# Changing an antibody against a Thiomicrospira cupin

The target is a cupin domain-containing protein from Thiomicrospira: MARIEVRSDMTEQERIEKRVPHWPVWEKGVSVFPWFYEFEENCYIVEGEAIVMGGGMEPITIKAGDFVTFEEGLTCRWEITQPLKKHYQLG

The starting antibody Fv, with heavy (HC) and light (LC) chains each numbered sequentially: VH: QVQLVQSGAEVKKPGSSVKVSCKASGGSFITDIISWVRQAPGQGLEWMGGIIPFYGITNYAQKFQGRVTITADESTSTAYMELSSLRSEDTAVYYCARIVVDDGGKKIIVWGQGTTVTVSS VL: QSVLTQPPSVSEAPRQRVTISCSGSSSNIGSKNVNWYQQLPGKAPKLLIYYNNNRASGVSDRFSGSKSGTSASLAISGLQSEDEADYYCAASEGKILTTVFGGGTQLTVL

Backbone model:
């Protein structure tokens, strides 16, 4: 079963080493939508807050400062509760 | 419930362009991934390119780079594939395919019915 | 020819089991997931197996997929005449969205 991994402790130096600031940016306002991870996604949440629900797992809250990995094959539902901005990398 | 309906067959002259449409119904269009695949008579399946409308990302097979353009129009839930500088070897059935997820969390790939494009002088 | 290699045809008697192979490389099957499609004559392809071994909705449990190293297999047990079709494997390779197909395998049930 595909999982979501959240790190709230990633340092600025680690983000620079992973080149997160060079990843494309995505933004979305308050909304609810389903999503399927055809590809693994790594993302760093710059602003905002969302609840992600999927696959019988407990709901996960993600917020600014979190680095999140969504495994390939995950089906989920996003509820963006505060306008969200993230850097993301597919694949 | 989830469907893709493609535009009708086309007969084209060499050197011209064709634009095939693929209208989605059911599910959420913006969260879909849409691919275009063609099949020449008696041949296998050949991937041409795809689009992730949610992120505005397109990628194309190297063979078609420079000749193919794939777009999506969220307001009409329609994807398009345009192939330019047509030649006789572009004669094929062109399919769109849509990746969606059902209510039970299962992956569904829905294919359009196909659009026959014939290139003849 | 095709990036993924499949036998051009296979045949087997009714109620028996057949396997269809799909050979690739470390850049596709070796590191990416495999889908299998069935194409009946004159029809659009239909998804059978996704992510190597998951059956699509409505697909009989007579169909199963597996992957080992750089190769994948589709197995069909209890063969029926309605299984006669072309079968294609597919996998990602390179940039996201990029898909490669096998050349297709024509199954005959004798």
């Amino acid at each position: 079963m595909a999982r979501i991994e959240v790190r709230s402790d990633m340092t600025e130096q680690e983000r620079i080493e992973k080149r997160v600031p060079h990843w494309p940016v995505w933004e979305k306002g308050v909304s609810v939508f389903p999503w399927f991870y055809e590809f693994e996604e790594n993302c760093y949440i710059v602003e905002g807050e969302a609840i992600v629900m999927g696959g019988g797992m407990e709901p996960i809250t993600i917020k600014a400062g979190d680095f999140v990995t969504f495994e390939e094959g995950l089906t989920c539902r996003w509820e963006i509760t505060q306008p969200l901005k993230k850097h993301y990398q597919l694949g | 419930q989830v469907q893709l309906v493609q535009s009708g067959a086309e007969v084209k002259k060499p050197g011209s362009s064709v634009k095939v449409s693929c209208k989605a119904s059911g599910g959420s269009f913006i969260t879909d991934i849409i691919s275009w695949v063609r099949q020449a008579p008696g041949q296998g399946l050949e991937w041409m390119g795809g689009i992730i409308p949610f992120y505005g990302i397109t990628n194309y097979a190297q063979k078609f780079q420079g000749r193919v353009t794939i777009t999506a129009d969220e307001s009409t839930s329609t994807a398009y594939m345009e192939l330019s500088s047509l030649r006789s070897e572009d004669t094929a059935v062109y399919y769109c395919a849509r990746i969606v997820v059902d209510d039970g969390g299962k992956k569904i790939i829905v294919w359009g019915q196909g659009t026959t494009v014939t290139v003849s002088s | 020819q095709s990036v993924l290699t499949q036998p051009p045809s296979v045949s087997e008697a009714p109620r028996q089991r057949v396997t269809i192979s799909c050979s690739g490389s470390s850049s596709n099957i070796g590191s990416k997931n495999v889908n299998w499609y069935q194409q009946l004559p004159g029809k659009a392809p239909k998804l059978l197996i996704y992510y190597n071994n998951n059956r699509a909705s409505g697909v009989s449990d007579r169909f199963s997929g597996s992957k080992s190293g750089t190769s994948a297999s589709l197995a069909i047990s209890g063969l029926q005449s309605e299984d006669e079709a072309d079968y294609y494997c597919a996998a990602s390779e390179g940039k996201i969205l990029t898909t490669v197909f096998g050349g297709g395998t024509q199954l005959t049930v004798l």

All structures and effects on binding described here were computed, and none was measured in a laboratory.

## HC Tyr55 to Asn, HC Ile57 to Arg, LC Tyr51 to Trp

In CDR-H2, HC Tyr55 lay against target Trp26, Tyr88 and Leu90 and hydrogen-bonded to Glu41 and Lys86, while HC Ile57 grazed Tyr88 and Leu90. LC Tyr51 met target Phe36.

This variant was predicted to bind far worse than the start and could not be placed reliably. Losing the well-connected HC tyrosine was a plausible cause.

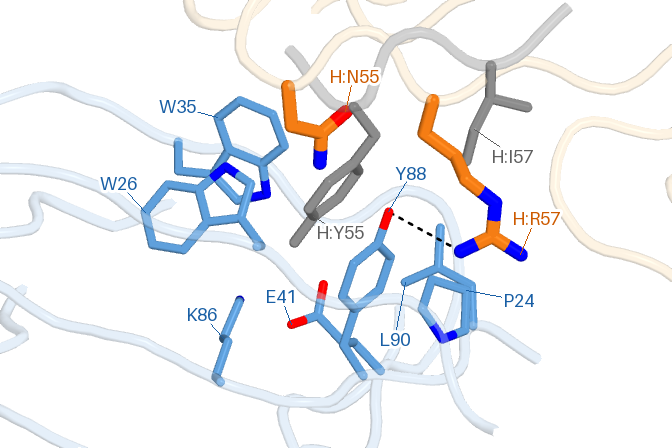
HC Tyr55 to Asn and Ile57 to Arg, with old side chains gray, new ones orange and target residues, including Trp26, Glu41 and Lys86, blue. The close-ups each come from a single predicted structure, whose polar contacts are dashed; the discussion ignores those that don't recur across predictions.

## HC Tyr55 to Trp, LC Asn33 to Met, LC Leu97 to Lys

Besides HC Tyr55, these changes replaced LC Asn33, hydrogen-bonded to target Glu72, and LC Leu97, which brushed target Phe39.

Predicted binding was far worse, with no dependable pose. Tryptophan is aromatic but bulkier than tyrosine and lacks its hydroxyl, which may have mattered.

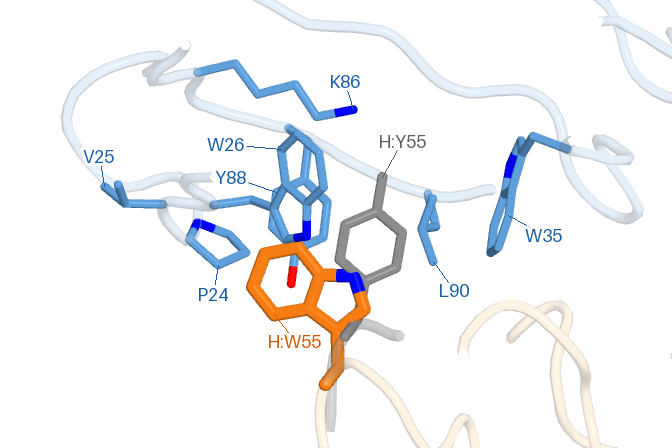
HC Tyr55 to Trp, laid onto the earlier design's pose, near target Trp26, Lys86 and Tyr88.

## HC Ile52 to Leu, HC Tyr55 to Asn

HC Ile52, near Tyr55 in CDR-H2, made light contact with target Trp35, Phe39 and Leu90.

The pair was predicted to bind far worse, and its position was uncertain. Since the leucine change was conservative, suspicion fell on asparagine, which is too short to replace a tyrosine.

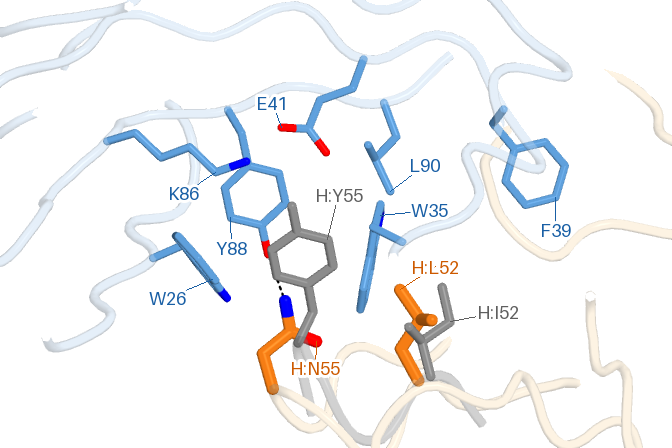
HC Tyr55 to Asn and Ile52 to Leu beside target Trp35, Phe39 and Glu41.

## HC Ile33 to Val, HC Ile99 to Leu, LC Tyr51 to Asp

HC Ile33 rested against target Glu38, which HC Ile99 skimmed. LC Tyr51, in CDR-L2, contacted target Phe36.

Again the prediction was far worse binding without a trustworthy pose, so the start remained the running best. Aspartate removed a ring and added negative charge near target Glu38, one possible explanation.

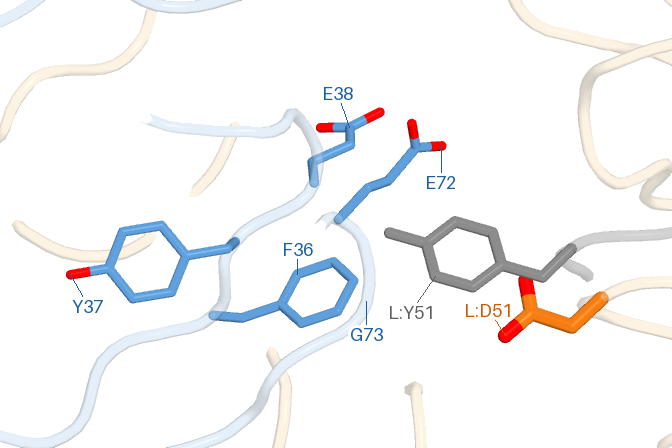
LC Tyr51 to Asp near target Phe36, Glu38 and Glu72.

## HC Gly105 to Leu

HC Gly105, in CDR-H3, only grazed target Thr75.

The variant was predicted to bind better and became the running best. Leucine reached target Gly54, Cys76 and Arg77, apparently covering surface that glycine left bare. HC Asp103 gained a backbone hydrogen bond to target Arg77, while HC Thr31 and Val101 picked up target Phe33 and Pro34, respectively.

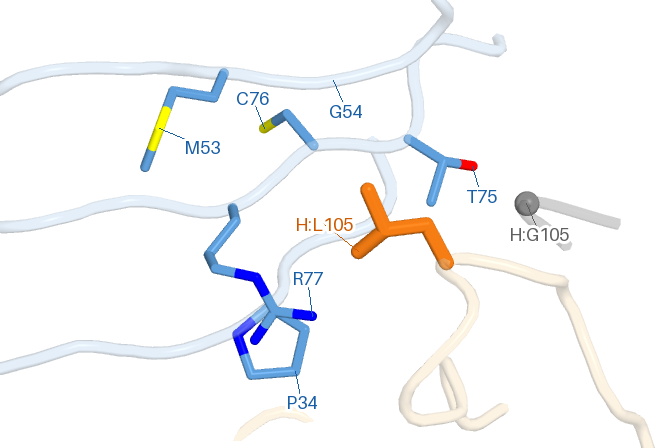
HC Gly105 to Leu beside target Gly54, Thr75, Cys76 and Arg77.

## HC Thr31 to Leu, HC Ile99 to Thr, LC Lys95 to Ser

HC Thr31, in CDR-H1, lay against target Phe33 and Trp35, and HC Ile99 against Phe36. LC Lys95 had no lasting contact.

Together the changes were predicted to weaken binding. Leucine added target Pro34 and threonine kept Phe36, so the contacts did not explain the decline.

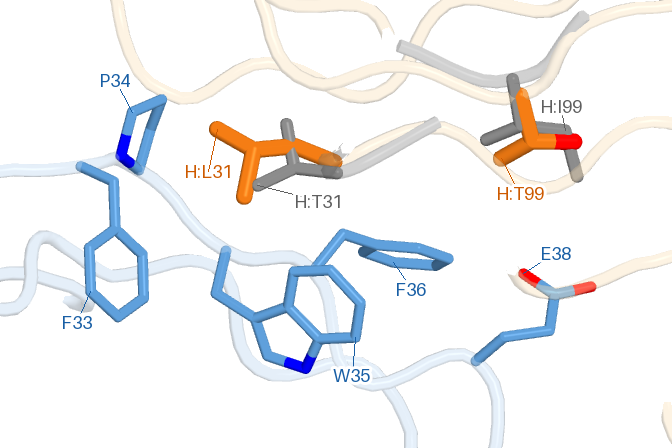
HC Thr31 to Leu and Ile99 to Thr along target Phe33, Pro34, Trp35 and Phe36.

## HC Phe54 to Met, HC Val100 to Phe

HC Phe54 sat among target Trp26, Lys28, Phe33 and Trp35, with a backbone hydrogen bond to Trp26. HC Val100 made no consistent contact.

This pair was predicted to bind far better and was carried forward. Methionine kept the same partners, and the new phenylalanine just reached target Phe36. A flexible side chain may fit the aromatic cluster better, or the new ring may support CDR-H3; neither change was tried alone.

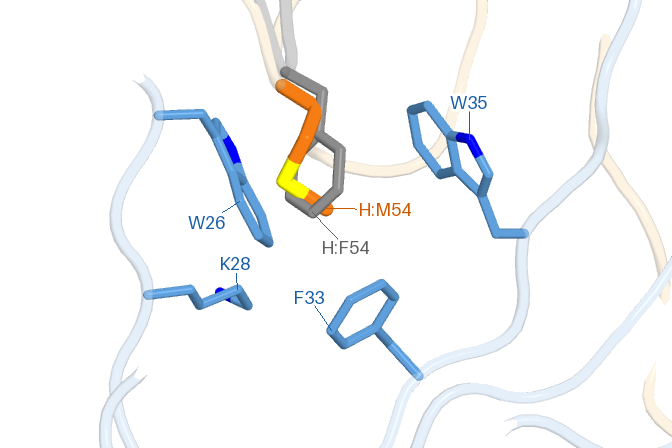
HC Phe54 to Met among target Trp26, Lys28, Phe33 and Trp35.

## HC Ile30 to Val, HC Tyr55 to Arg

HC Ile30 brushed target Trp35, and HC Tyr55 still held its ring contacts and hydrogen bonds.

The variant was predicted to bind far worse. Valine lost its contact. Arginine touched target Trp35 and Leu90 and formed a salt bridge with Glu41, but gave up Trp26 and Tyr88 and put positive charge beside Lys86. A neutral hydroxyl probably suits this oppositely charged pair better.

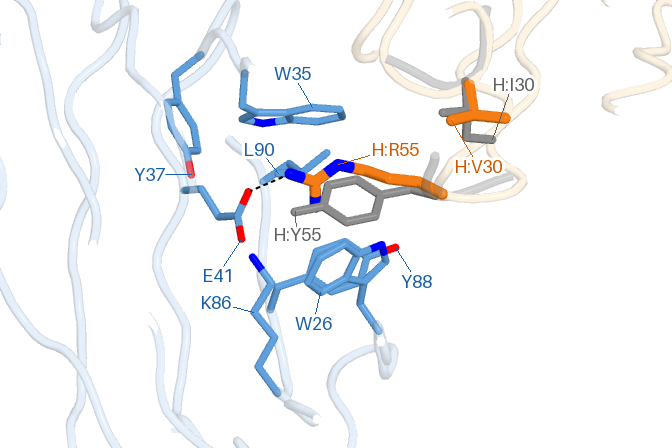
HC Tyr55 to Arg and Ile30 to Val near target Trp35, Glu41 and Lys86.

## HC Phe100 to His, HC Val101 to Asn, HC Leu105 to Asp

In CDR-H3, Phe100 skimmed target Phe36; Val101 met Pro34, Phe36 and Thr75; and Leu105 covered Gly54, Thr75 and Cys76, with a backbone hydrogen bond to Thr75.

Worse binding was predicted. Histidine lost contact, asparagine lost target Pro34, and aspartate merely grazed Thr75. HC Asp103's bond to target Arg77 also vanished. This surface seemed to prefer nonpolar partners.

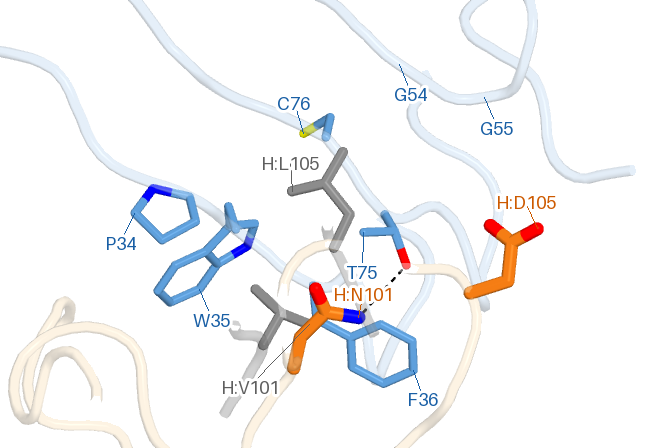
HC Val101 to Asn and Leu105 to Asp near target Pro34, Phe36 and Thr75.

## HC Pro53 to Ile, HC Ile57 to Thr, LC Lys32 to His

HC Pro53 had no steady partner, HC Ile57 brushed target Tyr88 and Leu90, and LC Lys32 formed a salt bridge with target Glu72.

Predicted to bind better, this variant became the running best. Threonine settled against target Leu90, and histidine both contacted and hydrogen-bonded Glu72. HC Ile53 stayed off the target, and HC Met54 lost its backbone bond. Closer packing may have helped, though no change could be credited individually.

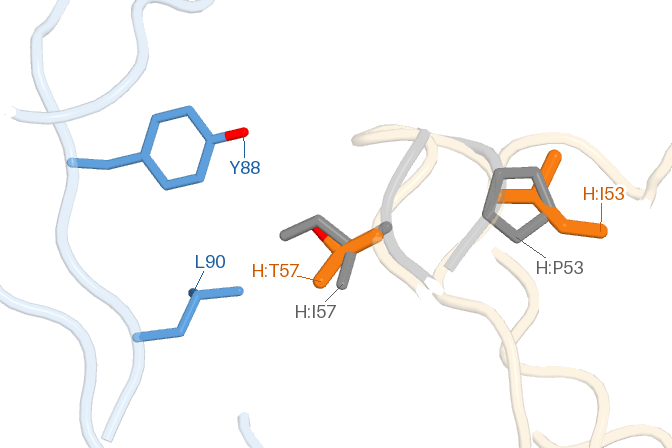
HC Ile57 to Thr and Pro53 to Ile, with target Tyr88 and Leu90.

## HC Met54 to Ile, LC His32 to Arg

HC Met54 spanned target Trp26, Lys28, Phe33 and Trp35, while LC His32, in CDR-L1, engaged target Glu72.

The variant was predicted to bind worse, although arginine formed a salt bridge with Glu72. Isoleucine lost target Lys28 and Phe33, and HC Ile52 and Tyr55 lost Trp35. The shorter, branched side chain probably filled the cluster poorly.

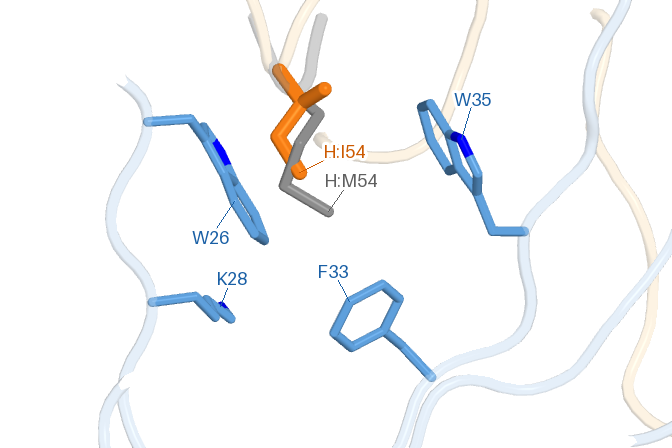
HC Met54 to Ile beside target Trp26, Lys28, Phe33 and Trp35.

## HC Asp103 to Glu, LC Ser31 to Tyr, LC Ser92 to Asp

HC Asp103 made a backbone hydrogen bond with target Arg77. LC Ser31 and Ser92 lightly touched target Glu72 and Glu38, respectively.

Predicted binding fell. Glutamate kept the bond, tyrosine added nothing, and HC Ile33 lost target Phe39. LC Asp92 sat near both target glutamates, making repulsion a likely contributor.

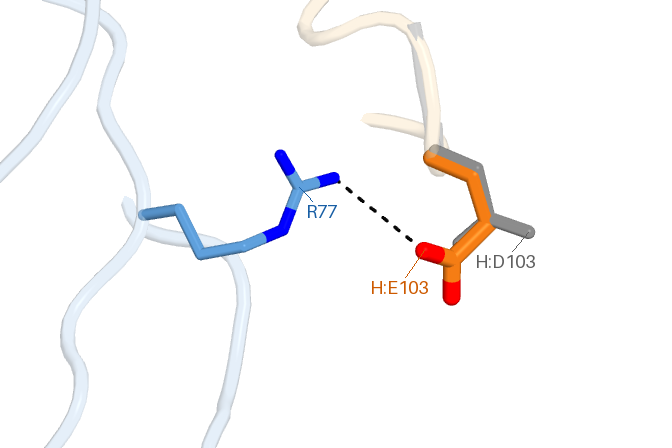
HC Asp103 to Glu beside target Arg77.

## HC Thr57 to Ala

HC Thr57 rested against target Leu90.

Alanine was predicted to bind about equally well, and the running best kept threonine. The Leu90 contact faded and HC Ile33 lost target Phe39, suggesting that neither contact contributed much.

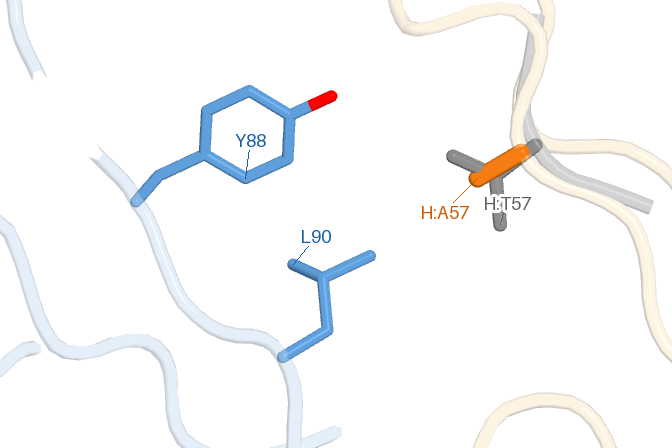
HC Thr57 to Ala near target Tyr88 and Leu90.

## LC Asn33 to Ser

LC Asn33 had a backbone hydrogen bond with target Glu72.

Predicted binding was essentially unchanged, and asparagine stayed. Serine only brushed Glu72, so the bond appeared dispensable.

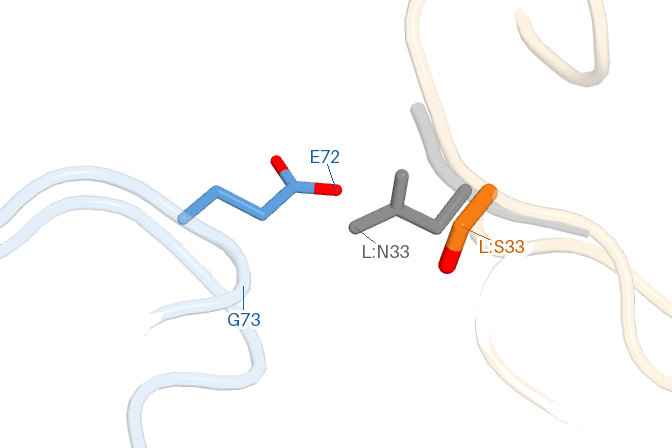
LC Asn33 to Ser beside target Glu72 and Gly73.

## HC Met54 to Phe, LC His32 to Lys, LC Leu97 to Val

Two changes restored starting residues: at HC Met54 in the target's aromatic cluster, and at LC His32 beside target Glu72. LC Leu97 contacted target Phe39.

The combination was predicted to bind far worse. The old backbone bond and salt bridge returned, and valine kept Phe39. However, HC Ile33 and LC Ile96 lost target Phe39, and HC Tyr55 lost Trp35. Methionine and histidine may have let their neighbours pack better.

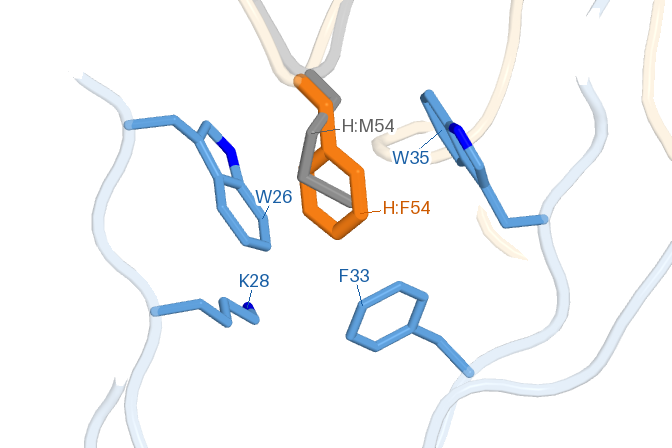
HC Met54 to Phe among target Trp26, Lys28, Phe33 and Trp35.

## HC Ile52 to Asn, HC Ile99 to Asp, HC Phe100 to Leu

HC Ile52 now lay against target Trp35 and Phe39. HC Ile99 contacted target Phe36, which HC Phe100 grazed.

Far worse binding was predicted. Both Phe36 contacts survived and LC His32 gained target Phe39, but asparagine only skimmed Trp35. HC Ile33 lost target Phe39, HC Tyr55 lost Leu90, and HC Lys107 lost its salt bridge with Glu38. Polar groups probably suited these aromatic surfaces badly.

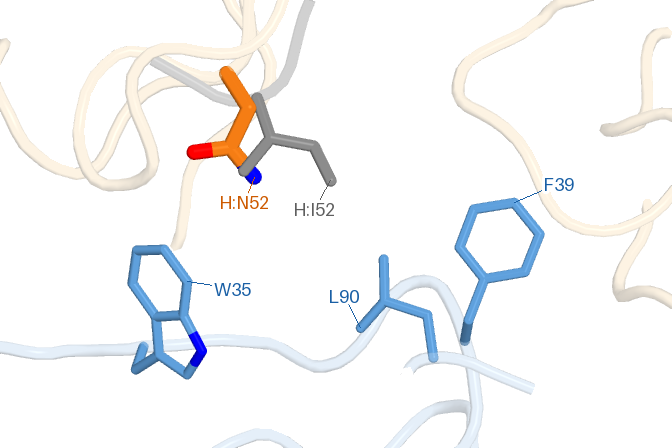
HC Ile52 to Asn near target Trp35, Phe39 and Leu90.

## HC Val101 to Met, LC Ser31 to Asn, LC Ser92 to Leu

HC Val101 fitted against target Pro34, Trp35, Phe36 and Thr75. The two LC serines brushed target Glu72 and Glu38.

This variant was predicted to bind worse. Leucine gained target Phe39, but asparagine lost contact, methionine lost Pro34 and Trp35, and HC Leu105 lost its backbone bond to Thr75. Valine's compact shape may matter as much as its hydrophobicity.

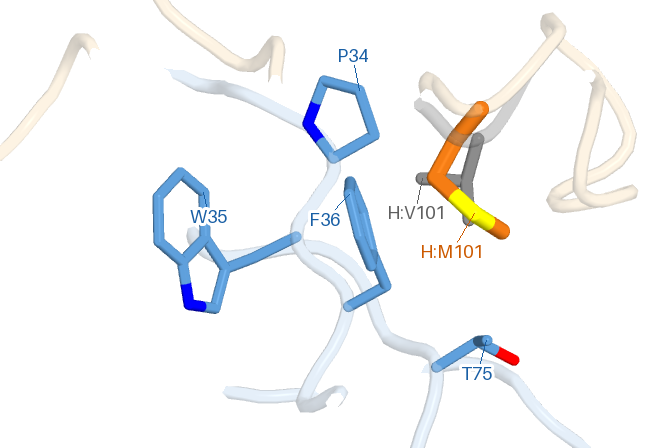
HC Val101 to Met beside target Pro34, Trp35, Phe36 and Thr75.

## HC Ile30 to Leu, HC Asp103 to Val

HC Ile30 had no persistent contact, and HC Asp103 retained its backbone bond with target Arg77.

Predicted binding stayed about level, leaving the running best in place. Leucine grazed target Lys28. Valine kept the bond, as glutamate had, suggesting that it needed no particular side chain.

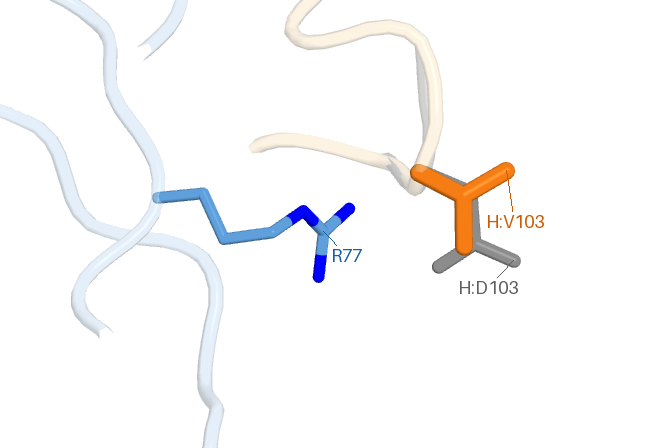
HC Asp103 to Val beside target Arg77.

## The overall best and what this target wants

The best design combined HC Pro53 to Ile, Phe54 to Met, Ile57 to Thr, Val100 to Phe and Gly105 to Leu with LC Lys32 to His. It was predicted to bind far better than the start, with a confidently modelled interface.

Its sequence: VH: QVQLVQSGAEVKKPGSSVKVSCKASGGSFITDIISWVRQAPGQGLEWMGGIIIMYGTTNYAQKFQGRVTITADESTSTAYMELSSLRSEDTAVYYCARIFVDDGLKKIIVWGQGTTVTVSS VL: QSVLTQPPSVSEAPRQRVTISCSGSSSNIGSHNVNWYQQLPGKAPKLLIYYNNNRASGVSDRFSGSKSGTSASLAISGLQSEDEADYYCAASEGKILTTVFGGGTQLTVL

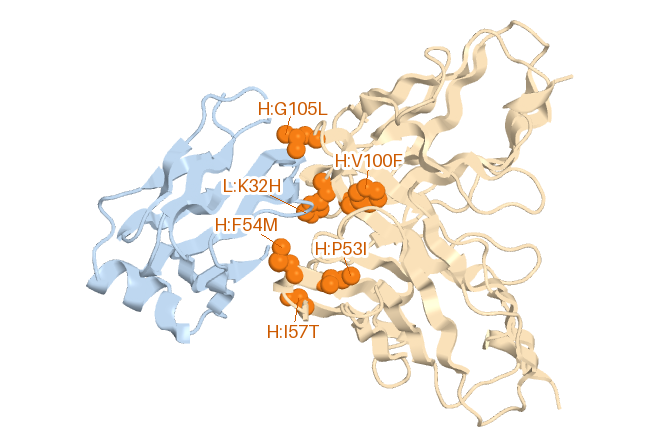
The final complex, with the target pale blue, the binder pale orange and side chains that differ from the start as orange spheres.

The predictions favor tyrosine at HC 55, its ring against target Trp26, Tyr88 and Leu90 and its hydroxyl serving Glu41 and Lys86. Every variant replacing it fared far worse, though each carried other changes. They also favor nonpolar side chains along the target's Phe33 to Phe39 stretch: flexible methionine at HC 54, isoleucines at HC 52 and 99, and compact valine at HC 101, with phenylalanine at HC 100. Leucine at HC 105, beside target Thr75 and Cys76, was the only gain traced to a single change.

At the acidic patch, the favored design paired LC His32 with target Glu72 and HC Lys107 with Glu38. HC 30, 57 and 103 and LC 33 tolerated some substitution. The predictions argue against negative charge near those glutamates, positive charge beside target Lys86, polar replacements for the nonpolar contacts, and trading close packing for a salt bridge.